Designing an antibody Fv against an AIDA repeat-containing protein

Target, an AIDA repeat-containing protein from Escherichia coli: INTDIVSGLQQIMANGTAEGSIINGGSQVVNEGGLAENSVLNDGGTLDVREKGSATGIQQSSQGALVATTRATRVTGTRADGVAFSIEQGAANNILLANGGVLTVESDTSSDKTQVNMGGREIVKTKATATGRTLTGGEQIVEGVANETTINDGGI

Starting Fv, with its heavy chain (HC) and light chain (LC) each numbered sequentially: VH: EVQLVESGGGLVQPGGSLRLSCAASGYTFTDYYINWVRQAPGKGLEWVGWINTNSGRTTYAADFKRRFTFSLDTSKSTAYLQMNSLRAEDTAVYYCAKATFGGPFFGSNLDVWGQGTLVTVSS VL: DIQLTQSPSSLSASVGDRVTITCSASQDIYEYLNWYQQKPGKAPKVLIYFADFLQSGVPSRFSGSGSGTDFTLTISSLQPEDFATYYCQQSLVSPATFGQGTKVEIK

Predicted complex (target, then binder):
């Protein structure tokens, strides 16, 4: 079902599925057991994939806010720059965080090559590992281990 | 020092109009949204809306959409709130506040507030 | 619109007391809740964001907890400067809404 989310909230509950949602300033939340397929996450929109939720085929604009956790069942998509990103089996790769985007790297899980731009935030929990991050105007909160972080103008 | 300063408040009769200003300094104005929040005397806080200082896109709480308009002068790092068709219940201190992230929601909070400017609507 | 209800509306406490304020949302707002402090004649000041993250510069005696519909702000040992009104605010959807406030007064 194609839904254009301009300023409201779409919640996908257990066993629920949404297909082809266009997120243009509203929010899509994928709860445990829910599935979002092929969502288009535009500037000003937010896509939040909760623990044990799934979102696949995401097309993320440079200012689309992705909120996710490494305990999501599956988060996959393509960034505006063409880079594929994923969260699978407790491993996050190439996640882009901007404009209110947040990645929580949970205990005993990992992230690699997270891009944290202005308004983005990566939270690295105790016993979690984040490697190869790039901070360009973004923020990190580290309780675990962060390795090989690159900080550009405005990163913290 | 990041600072917001509101101005333009005052006494106005019902049905009147007033334009409030929010002058920002100490940061890159276009990086963060400006929110407007009001507080009637002795009452709680009420969100009026926000403006994306980079794109000019606005969102208003439903009660204000028809009477209130946000605008910007980015060359002066200033946001404006144009209030029309004012009513007695619009009497309040009006604050502008800077969001901490670019988006209007989701963990965003209002980390820097101006001192407020009082608008009194009375005949 | 998401309604936030704070409890209690007011309380009296002594310096050193543990103070707990609750905020209940009319629907699931996950962790998208902020807490603000406001002293008379002053603008609000953010204390806690995303339910439990402490804003920079805020004393560690303040803490937040909760998710979903029920949230708590705790002041572990009340200080003289903490007598103020506290507001919760949801940031999940437009319009952003505030609780009605909790006034903390000296006993």
């Amino acid at each position: 079902i194609n839904t254009d989310i301009v300023s409201g909230l779409q919640q996908i509950m257990a066993n629920g599925t949404a297909e082809g949602s266009i997120i243009n300033g509203g929010s899509q939340v994928v709860n445990e057991g829910g599935l979002a397929e092929n969502s288009v996450l535009n500037d000003g929109g937010t896509l939040d994939v909760r623990e044990k939720g799934s979102a696949t085929g995401i097309q993320q604009s440079s200012q689309g806010a992705l909120v996710a956790t490494t305990r999501a069942t599956r988060v996959t998509g393509t960034r505006a720059d063409g880079v594929a990103f994923s969260i699978e089996q407790g491993a996050a790769n190439n996640i882009l965080l901007a404009n209110g985007g947040v990645l929580t790297v949970e205990s005993d899980t990992s992230s690699d090559k997270t891009q944290v731009n202005m308004g983005g935030r990566e939270i690295v929990k105790t016993k979690a590992t984040a490697t190869g991050r790039t901070l360009t105007g973004g923020e990190q909160i580290v309780e675990g281990v962060a390795n090989e972080t690159t900080i550009n103008d405005g990163g913290i | 020092e990041v600072q917001l300063v509101e101005s333009g408040g005052g006494l106005v009769q019902p049905g009147g109009s007033l334009r409030l200003s929010c002058a920002a300094s100490g940061y890159t104005f276009t990086d963060y949204y400006i929110n407007w929040v009001r507080q009637a005397p002795g009452k709680g806080l009420e969100w009026v809306g926000w403006i994306n200082t980079n794109s000019g896109r606005t969102t208003y709480a439903a009660d204000f959409k028809r009477r209130f308009t946000f605008s910007l002068d980015t060359s002066k790092s200033t946001a404006y709130l144009q209030m029309n068709s004012l009513r007695a219940e619009d009497t309040a201190v009006y604050y502008c506040a800077k969001a901490t992230f670019g988006g209007p929601f989701f963990g965003s909070n209002l980390d820097v507030w101006g001192q407020g400017t009082l608008v009194t609507v009375s005949s | 619109d998401i309604q936030l209800t704070q409890s209690p509306s007011s309380l009296s406490a002594s310096v050193g007391d543990r103070v707990t304020i609750t905020c209940s949302a009319s629907q699931d707002i996950y962790e998208y809740l902020n807490w603000y402090q406001q002293k008379p004649g002053k603008a609000p000041k953010v204390l806690i964001y995303f339910a439990d993250f402490l804003q920079s510069g805020v004393p560690s005696r303040f803490s937040g907890s909760g998710s979903g519909t029920d949230f708590t702000l705790t002041i572990s040992s009340l200080q003289p400067e903490d007598f103020a009104t506290y507001y919760c605010q949801q940031s999940l959807v437009s319009p952003a809404t505030f609780g009605q406030g909790t006034k903390v007064e000296i006993k």

All structures here are predictions, and every binding outcome is inferred from them rather than measured.

1. What happens when LC D28Q and LC E31W remove two negative charges from CDR-L1? Result: The mutant ranks far worse than the starting design, which remains the reference. LC D28 has no consistent partner on the target, whereas LC E31 forms a salt bridge with target R50. Tryptophan cannot supply that charge, so the lost bridge is a plausible cause. However, the mutant cannot be placed on the target with confidence, and the effects of the two mutations are not separated.

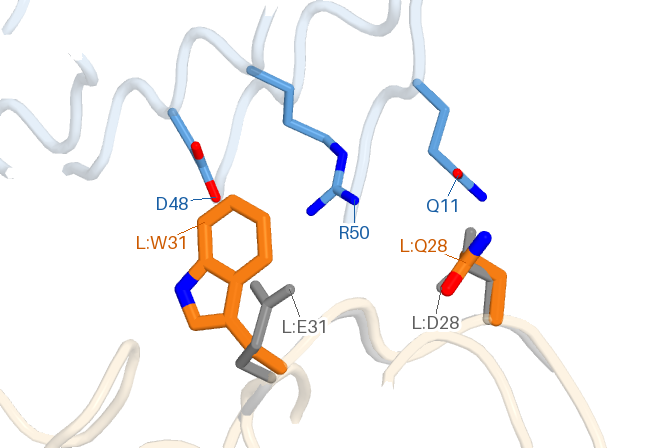
LC E31W and LC D28Q, with old side chains in gray, new ones in orange, and target Q11, D48 and R50 in blue. These views use one predicted model apiece and draw its polar contacts as dashes; the discussion ignores those that don't recur across predictions.

2. How does the neighboring position respond to LC Y32L? Result: This mutation is predicted to weaken binding greatly. In the reference, LC Y32 hydrogen bonds to target D48. Leucine is shorter and has no polar group to offer a carboxylate, and no reliable binding arrangement emerges. The tyrosine seems to matter for its hydrogen bond, its ring, or both.

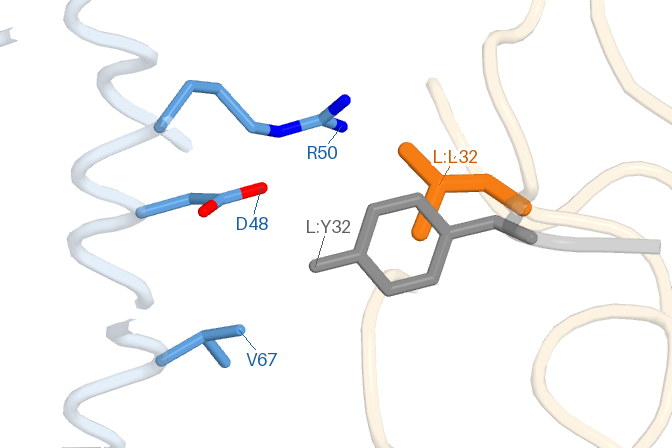
LC Y32L, shown with target D48, R50 and V67.

3. Suppose two aromatic residues become polar ones, through HC F101S and LC Y30R: what follows? Result: The pair ranks far below the reference, with no dependable pose. HC F101, in CDR-H3, normally lies against target G100 and G119. LC Y30 hydrogen bonds to target Q11 and N31 while resting against target V29, N31 and R50. Serine would cover much less surface, and arginine would bring a positive charge near target R50; either could be responsible.

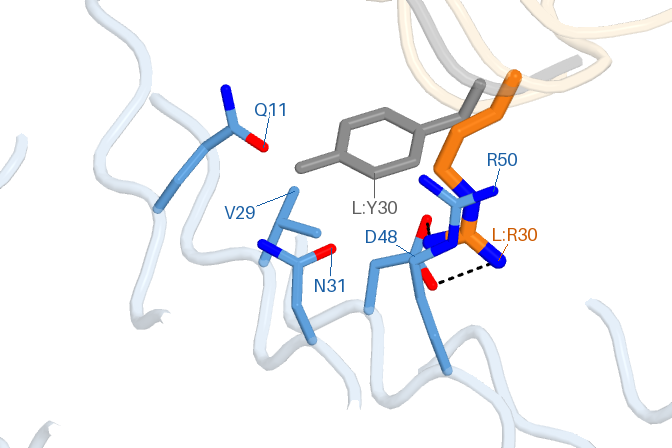
LC Y30R among target Q11, V29, N31, D48 and R50.

4. What if one CDR-L1 tyrosine shrinks and the other grows, as in LC Y30V with LC Y32W? Result: Predicted binding is much weaker, and the Fv's placement becomes uncertain. A valine side chain cannot reproduce the hydrogen bonds to target Q11 and N31. Tryptophan can donate a hydrogen bond, but its geometry may not suit target D48. We cannot tell which mutation costs more.

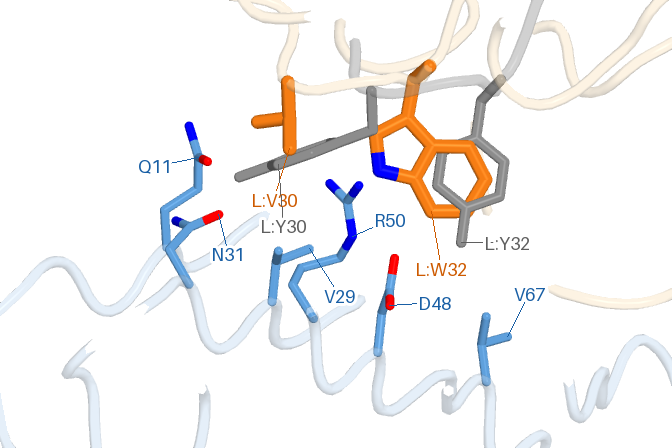
LC Y30V and LC Y32W, with target Q11, V29, N31, D48, R50 and V67.

5. How does HC G103Y in CDR-H3 fare alongside the framework mutation LC Y49Q? Result: It ranks far worse, and no convincing complex is predicted. In the reference, the backbone of HC G103 hydrogen bonds to target N99, and LC Y49 leans on target R121. A bulky ring in place of glycine could disturb that close backbone approach, while glutamine gives up an aromatic face against arginine. Both explanations remain open.

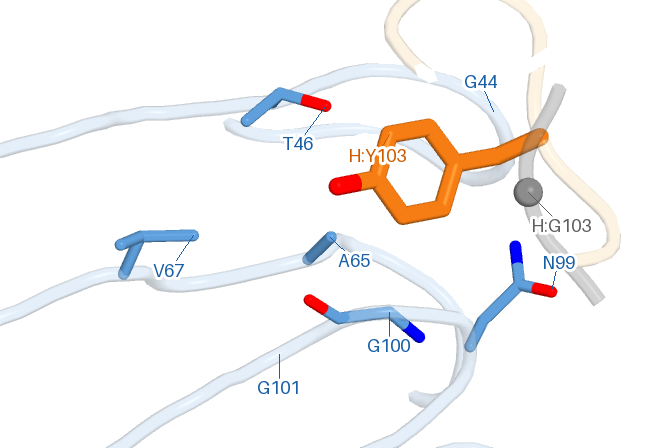
HC G103Y, with target residues including T46, A65, N99 and G100.

6. What about a smaller step at that glycine, HC G103A, combined with LC E31Y? Result: This too is predicted to weaken binding sharply. Without a trustworthy pose, we can reason only from the old contacts. Even alanine restricts the backbone shapes open to glycine, which might strain the bond to target N99, and tyrosine cannot form the salt bridge to target R50. Neither mutation is tested alone.

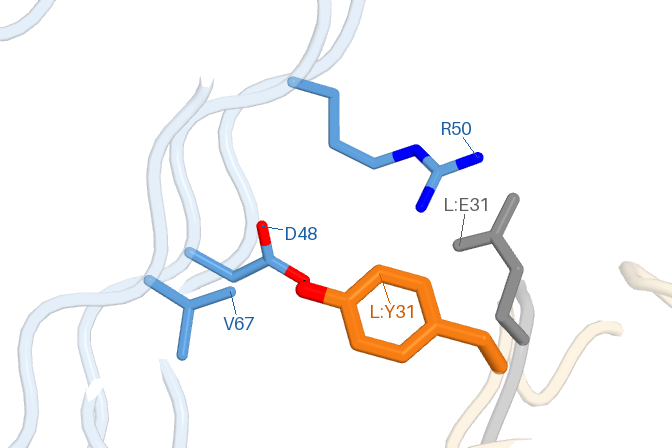
LC E31Y beside target D48, R50 and V67.

7. What does a single new charge in CDR-H3, HC F101E, do? Result: The mutant falls far behind the reference and has no well-defined position on the target. Target G100 and G119 lack side chains, leaving a surface that a flat phenyl ring can cover. Glutamate probably suits it poorly, because a carboxylate is costly to remove from water without a compensating partner.

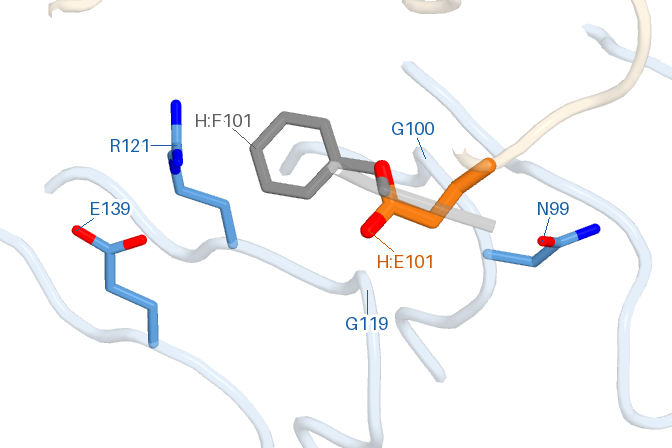
HC F101E, shown with target N99, G100, G119, R121 and E139.

8. Where do HC F105N and LC D28E take the design? Result: Together they are predicted to strengthen binding, and this mutant becomes the reference. HC F105 only grazes target G25, and the new asparagine only brushes target T46. LC position 28 has no lasting contact with either acid in place. A polar residue may be more comfortable than a little-used phenyl ring, but the contacts do not explain the gain or assign it to one mutation.

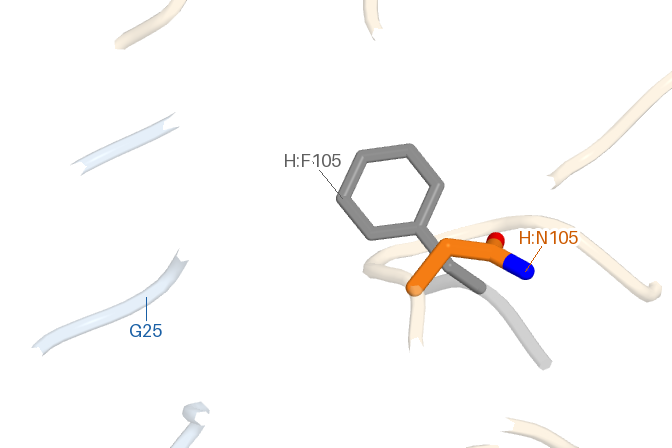
HC F105N near target G25.

9. What comes of putting a large ring on another CDR-H3 glycine, with HC G102F? Result: The mutant ranks better and is carried forward as the reference. The glycine has no stable contact, whereas HC F102 lies against target D43 and Q63 and bonds through its backbone to target N99. This added surface plausibly helps, although the pose also shifts. HC R57 trades a hydrogen bond to the backbone of target N24 for packing against target V6, LC F50 meets target V102, and LC E31 comes close to the like charge of target D48. Meanwhile LC Y49 leaves target R121, and LC F53 leaves target I141.

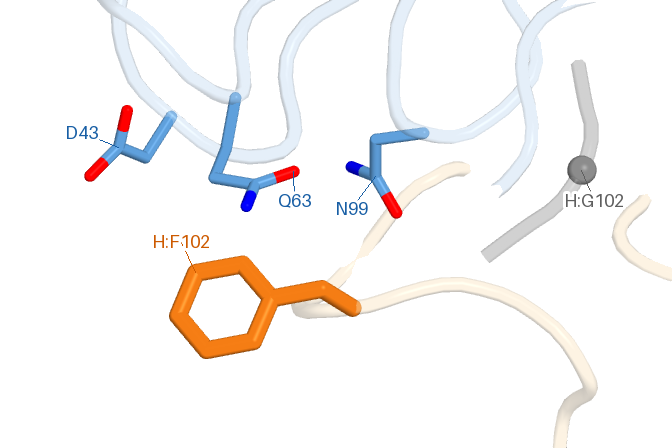
HC G102F with target D43, Q63 and N99, the earlier binder superimposed on the new pose.

10. What difference does one hydroxyl make in CDR-L2, through LC F53Y? Result: Binding is predicted to weaken, so phenylalanine stays. LC F53 touches target V102, R121 and I123. Tyrosine keeps target I123 and picks up target I141, but loses the other two. The hydroxyl may push the ring into a less useful position on this largely nonpolar patch.

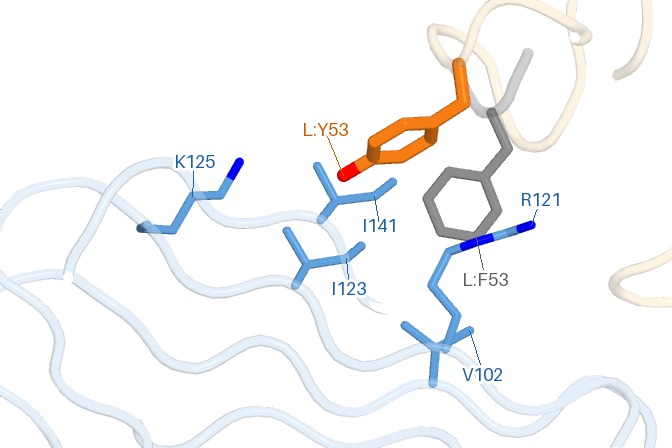
LC F53Y amid target V102, R121, I123, K125 and I141.

11. How does CDR-H3 respond when HC P104M replaces its proline? Result: The mutation is predicted to strengthen binding and joins the reference. Proline contacts target G25 and G44, while methionine contacts only G44, so extra packing is an unlikely explanation. Next door, however, HC N105 gains a backbone-to-backbone hydrogen bond with target G25. Releasing proline's constraint may let the loop settle into that bond, an example of how a mutation can act through its neighbor.

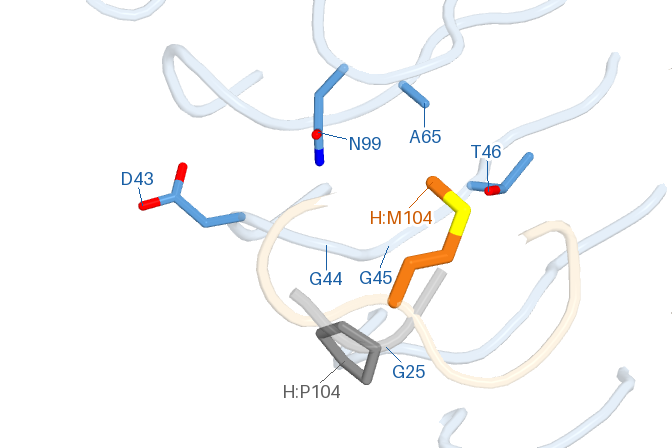
HC P104M, with target residues including G25, G44, G45 and T46.

12. What is the effect of exchanging a ring for a branched chain with LC F50L? Result: This mutant ranks worse and is set aside. LC F50 makes only glancing contact with target V67 and V102, and leucine retains just a light touch on the latter. Farther away, HC W50 gains contact with target S7, but HC N105 loses its hydrogen bonds and packing with target G25. The cost may therefore arise indirectly, in how CDR-H3 is seated.

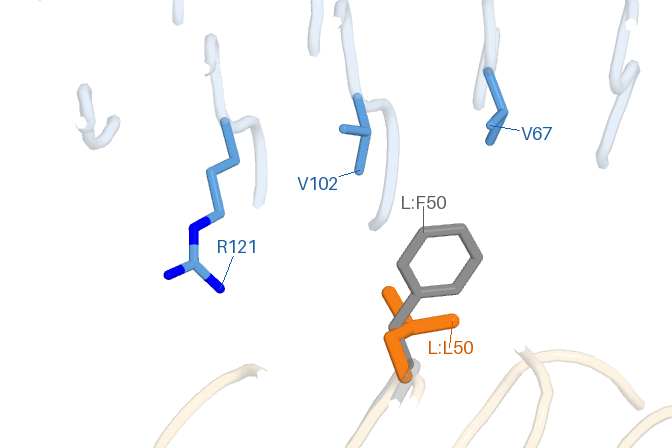
LC F50L alongside target V67, V102 and R121.

13. With HC F102 in place, what if HC M104P and HC N105F restore two starting residues? Result: The combination is predicted to weaken binding, and the reference stands. Proline touches target G25 as well as G44, and HC F101 regains target G119. But HC N105 packs against target G25 and hydrogen bonds to the backbones of target S7 and G25, whereas phenylalanine finds no steady partner. Losing that network is a likely cost, though both mutations may contribute.

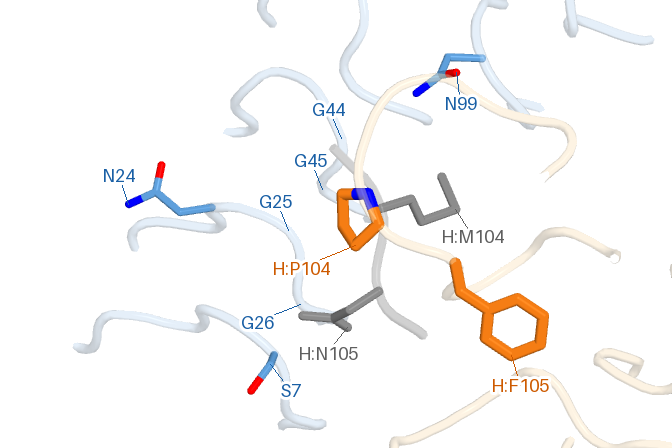
HC M104P and HC N105F, with target residues including S7, G25 and G44.

14. Back in CDR-L2, how does LC F53L compare? Result: It ranks about level with the reference, which keeps its phenylalanine. LC F53 now rests only on target R121; leucine holds that contact and adds target I123. LC Y49 also meets target R121, LC F50 meets target V67, and the backbone of LC L54 bonds to target R121. More contacts thus need not mean a better rank, and a nonpolar side chain seems sufficient here without a ring.

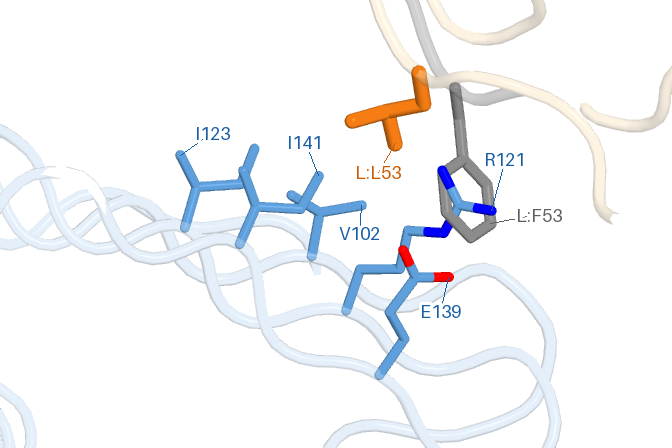
LC F53L, shown with target V102, R121, I123, E139 and I141.

15. How does the remodelled interface take HC F101A together with LC Y30E? Result: The mutant ranks far worse, and its docking is unresolved. Alanine removes the ring that now covers target N99 and G100. Glutamate might in principle pair with target R50, but it lacks the broad face that LC Y30 presents to target V29, N31 and R50. Any benefit from the charge appears insufficient to offset the combined losses.

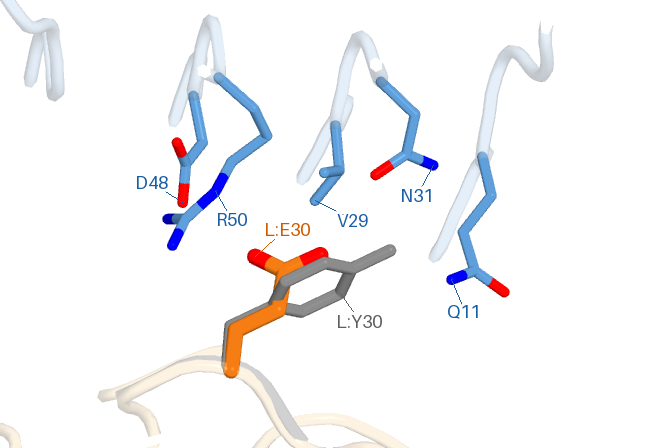
LC Y30E, overlaid on the reference pose, with target Q11, V29, N31, D48 and R50.

16. And what does LC Y30Q do on its own? Result: A large loss of binding is predicted, with no credible pose. Glutamine can donate and accept hydrogen bonds, yet it does not substitute for the tyrosine that bonds to target Q11 and N31. This mutant isolates the position, and it suggests that polarity must come with the reach and packing surface of the ring.

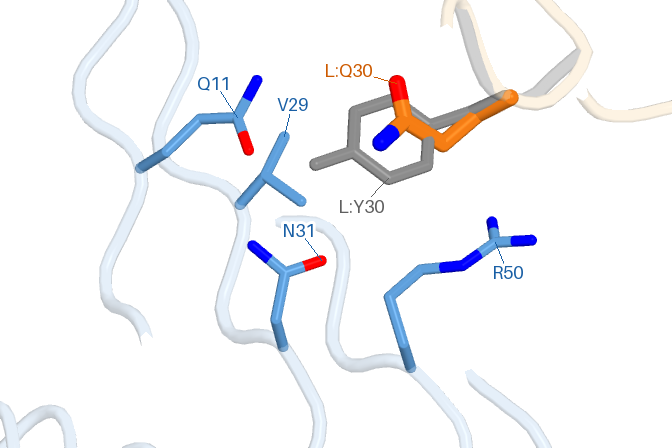
LC Y30Q next to target Q11, V29, N31 and R50.

17. What happens in CDR-H2 with HC R57Y? Result: Predicted binding is essentially unchanged, and arginine is retained. HC R57 hydrogen bonds to target S7 in the reference, while tyrosine makes no persistent contact. That bond appears to contribute little, perhaps because water can satisfy both partners about as well.

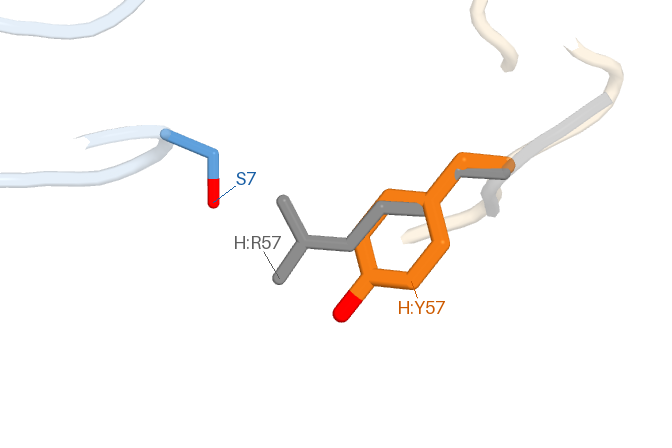
HC R57Y near target S7.

The best design overall is mutant 11, which carries HC G102F, HC P104M, HC F105N and LC D28E. It ranks far better than the start, and its interface is predicted with confidence.

Final sequence: VH: EVQLVESGGGLVQPGGSLRLSCAASGYTFTDYYINWVRQAPGKGLEWVGWINTNSGRTTYAADFKRRFTFSLDTSKSTAYLQMNSLRAEDTAVYYCAKATFFGMNFGSNLDVWGQGTLVTVSS VL: DIQLTQSPSSLSASVGDRVTITCSASQEIYEYLNWYQQKPGKAPKVLIYFADFLQSGVPSRFSGSGSGTDFTLTISSLQPEDFATYYCQQSLVSPATFGQGTKVEIK

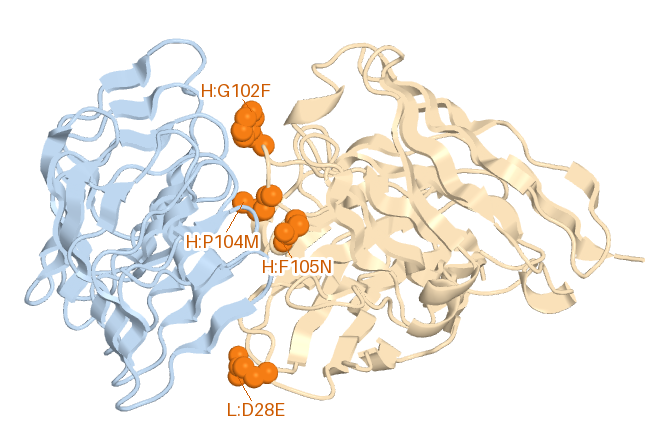
The whole final complex, with the target in pale blue, the binder in pale orange, and side chains that differ from the start as orange spheres.

What, then, does this target want from a binder? In CDR-L1, the predictions favor tyrosines that offer both a ring and a hydrogen bond: LC Y30 against target Q11, V29, N31 and R50, and LC Y32 facing target D48. An acid at LC 31 looks worth keeping for its salt bridge to target R50, although it is replaced only in double mutants. LC L92 and LC V93 provide nonpolar contact with target L9 but are untested.

In CDR-H3, the predictions favor phenyl rings at HC 101, over target N99 and G100, and at HC 102, against target D43 and Q63. The rest of this stretch seems to depend on backbone fit. Methionine is preferred to proline at HC 104, and the best design has glycine at HC 103 and an asparagine at HC 105 that bonds to the backbones of target S7 and G25. The evidence for those last two residues comes only from paired mutations.

In CDR-L2, the predictions favor phenylalanine over leucine at LC 50, and either of them over tyrosine at LC 53. HC 57 accepts arginine or tyrosine about equally. The changes most clearly disfavored are replacing either CDR-L1 tyrosine with a smaller, non-aromatic residue and putting a negative charge at HC 101.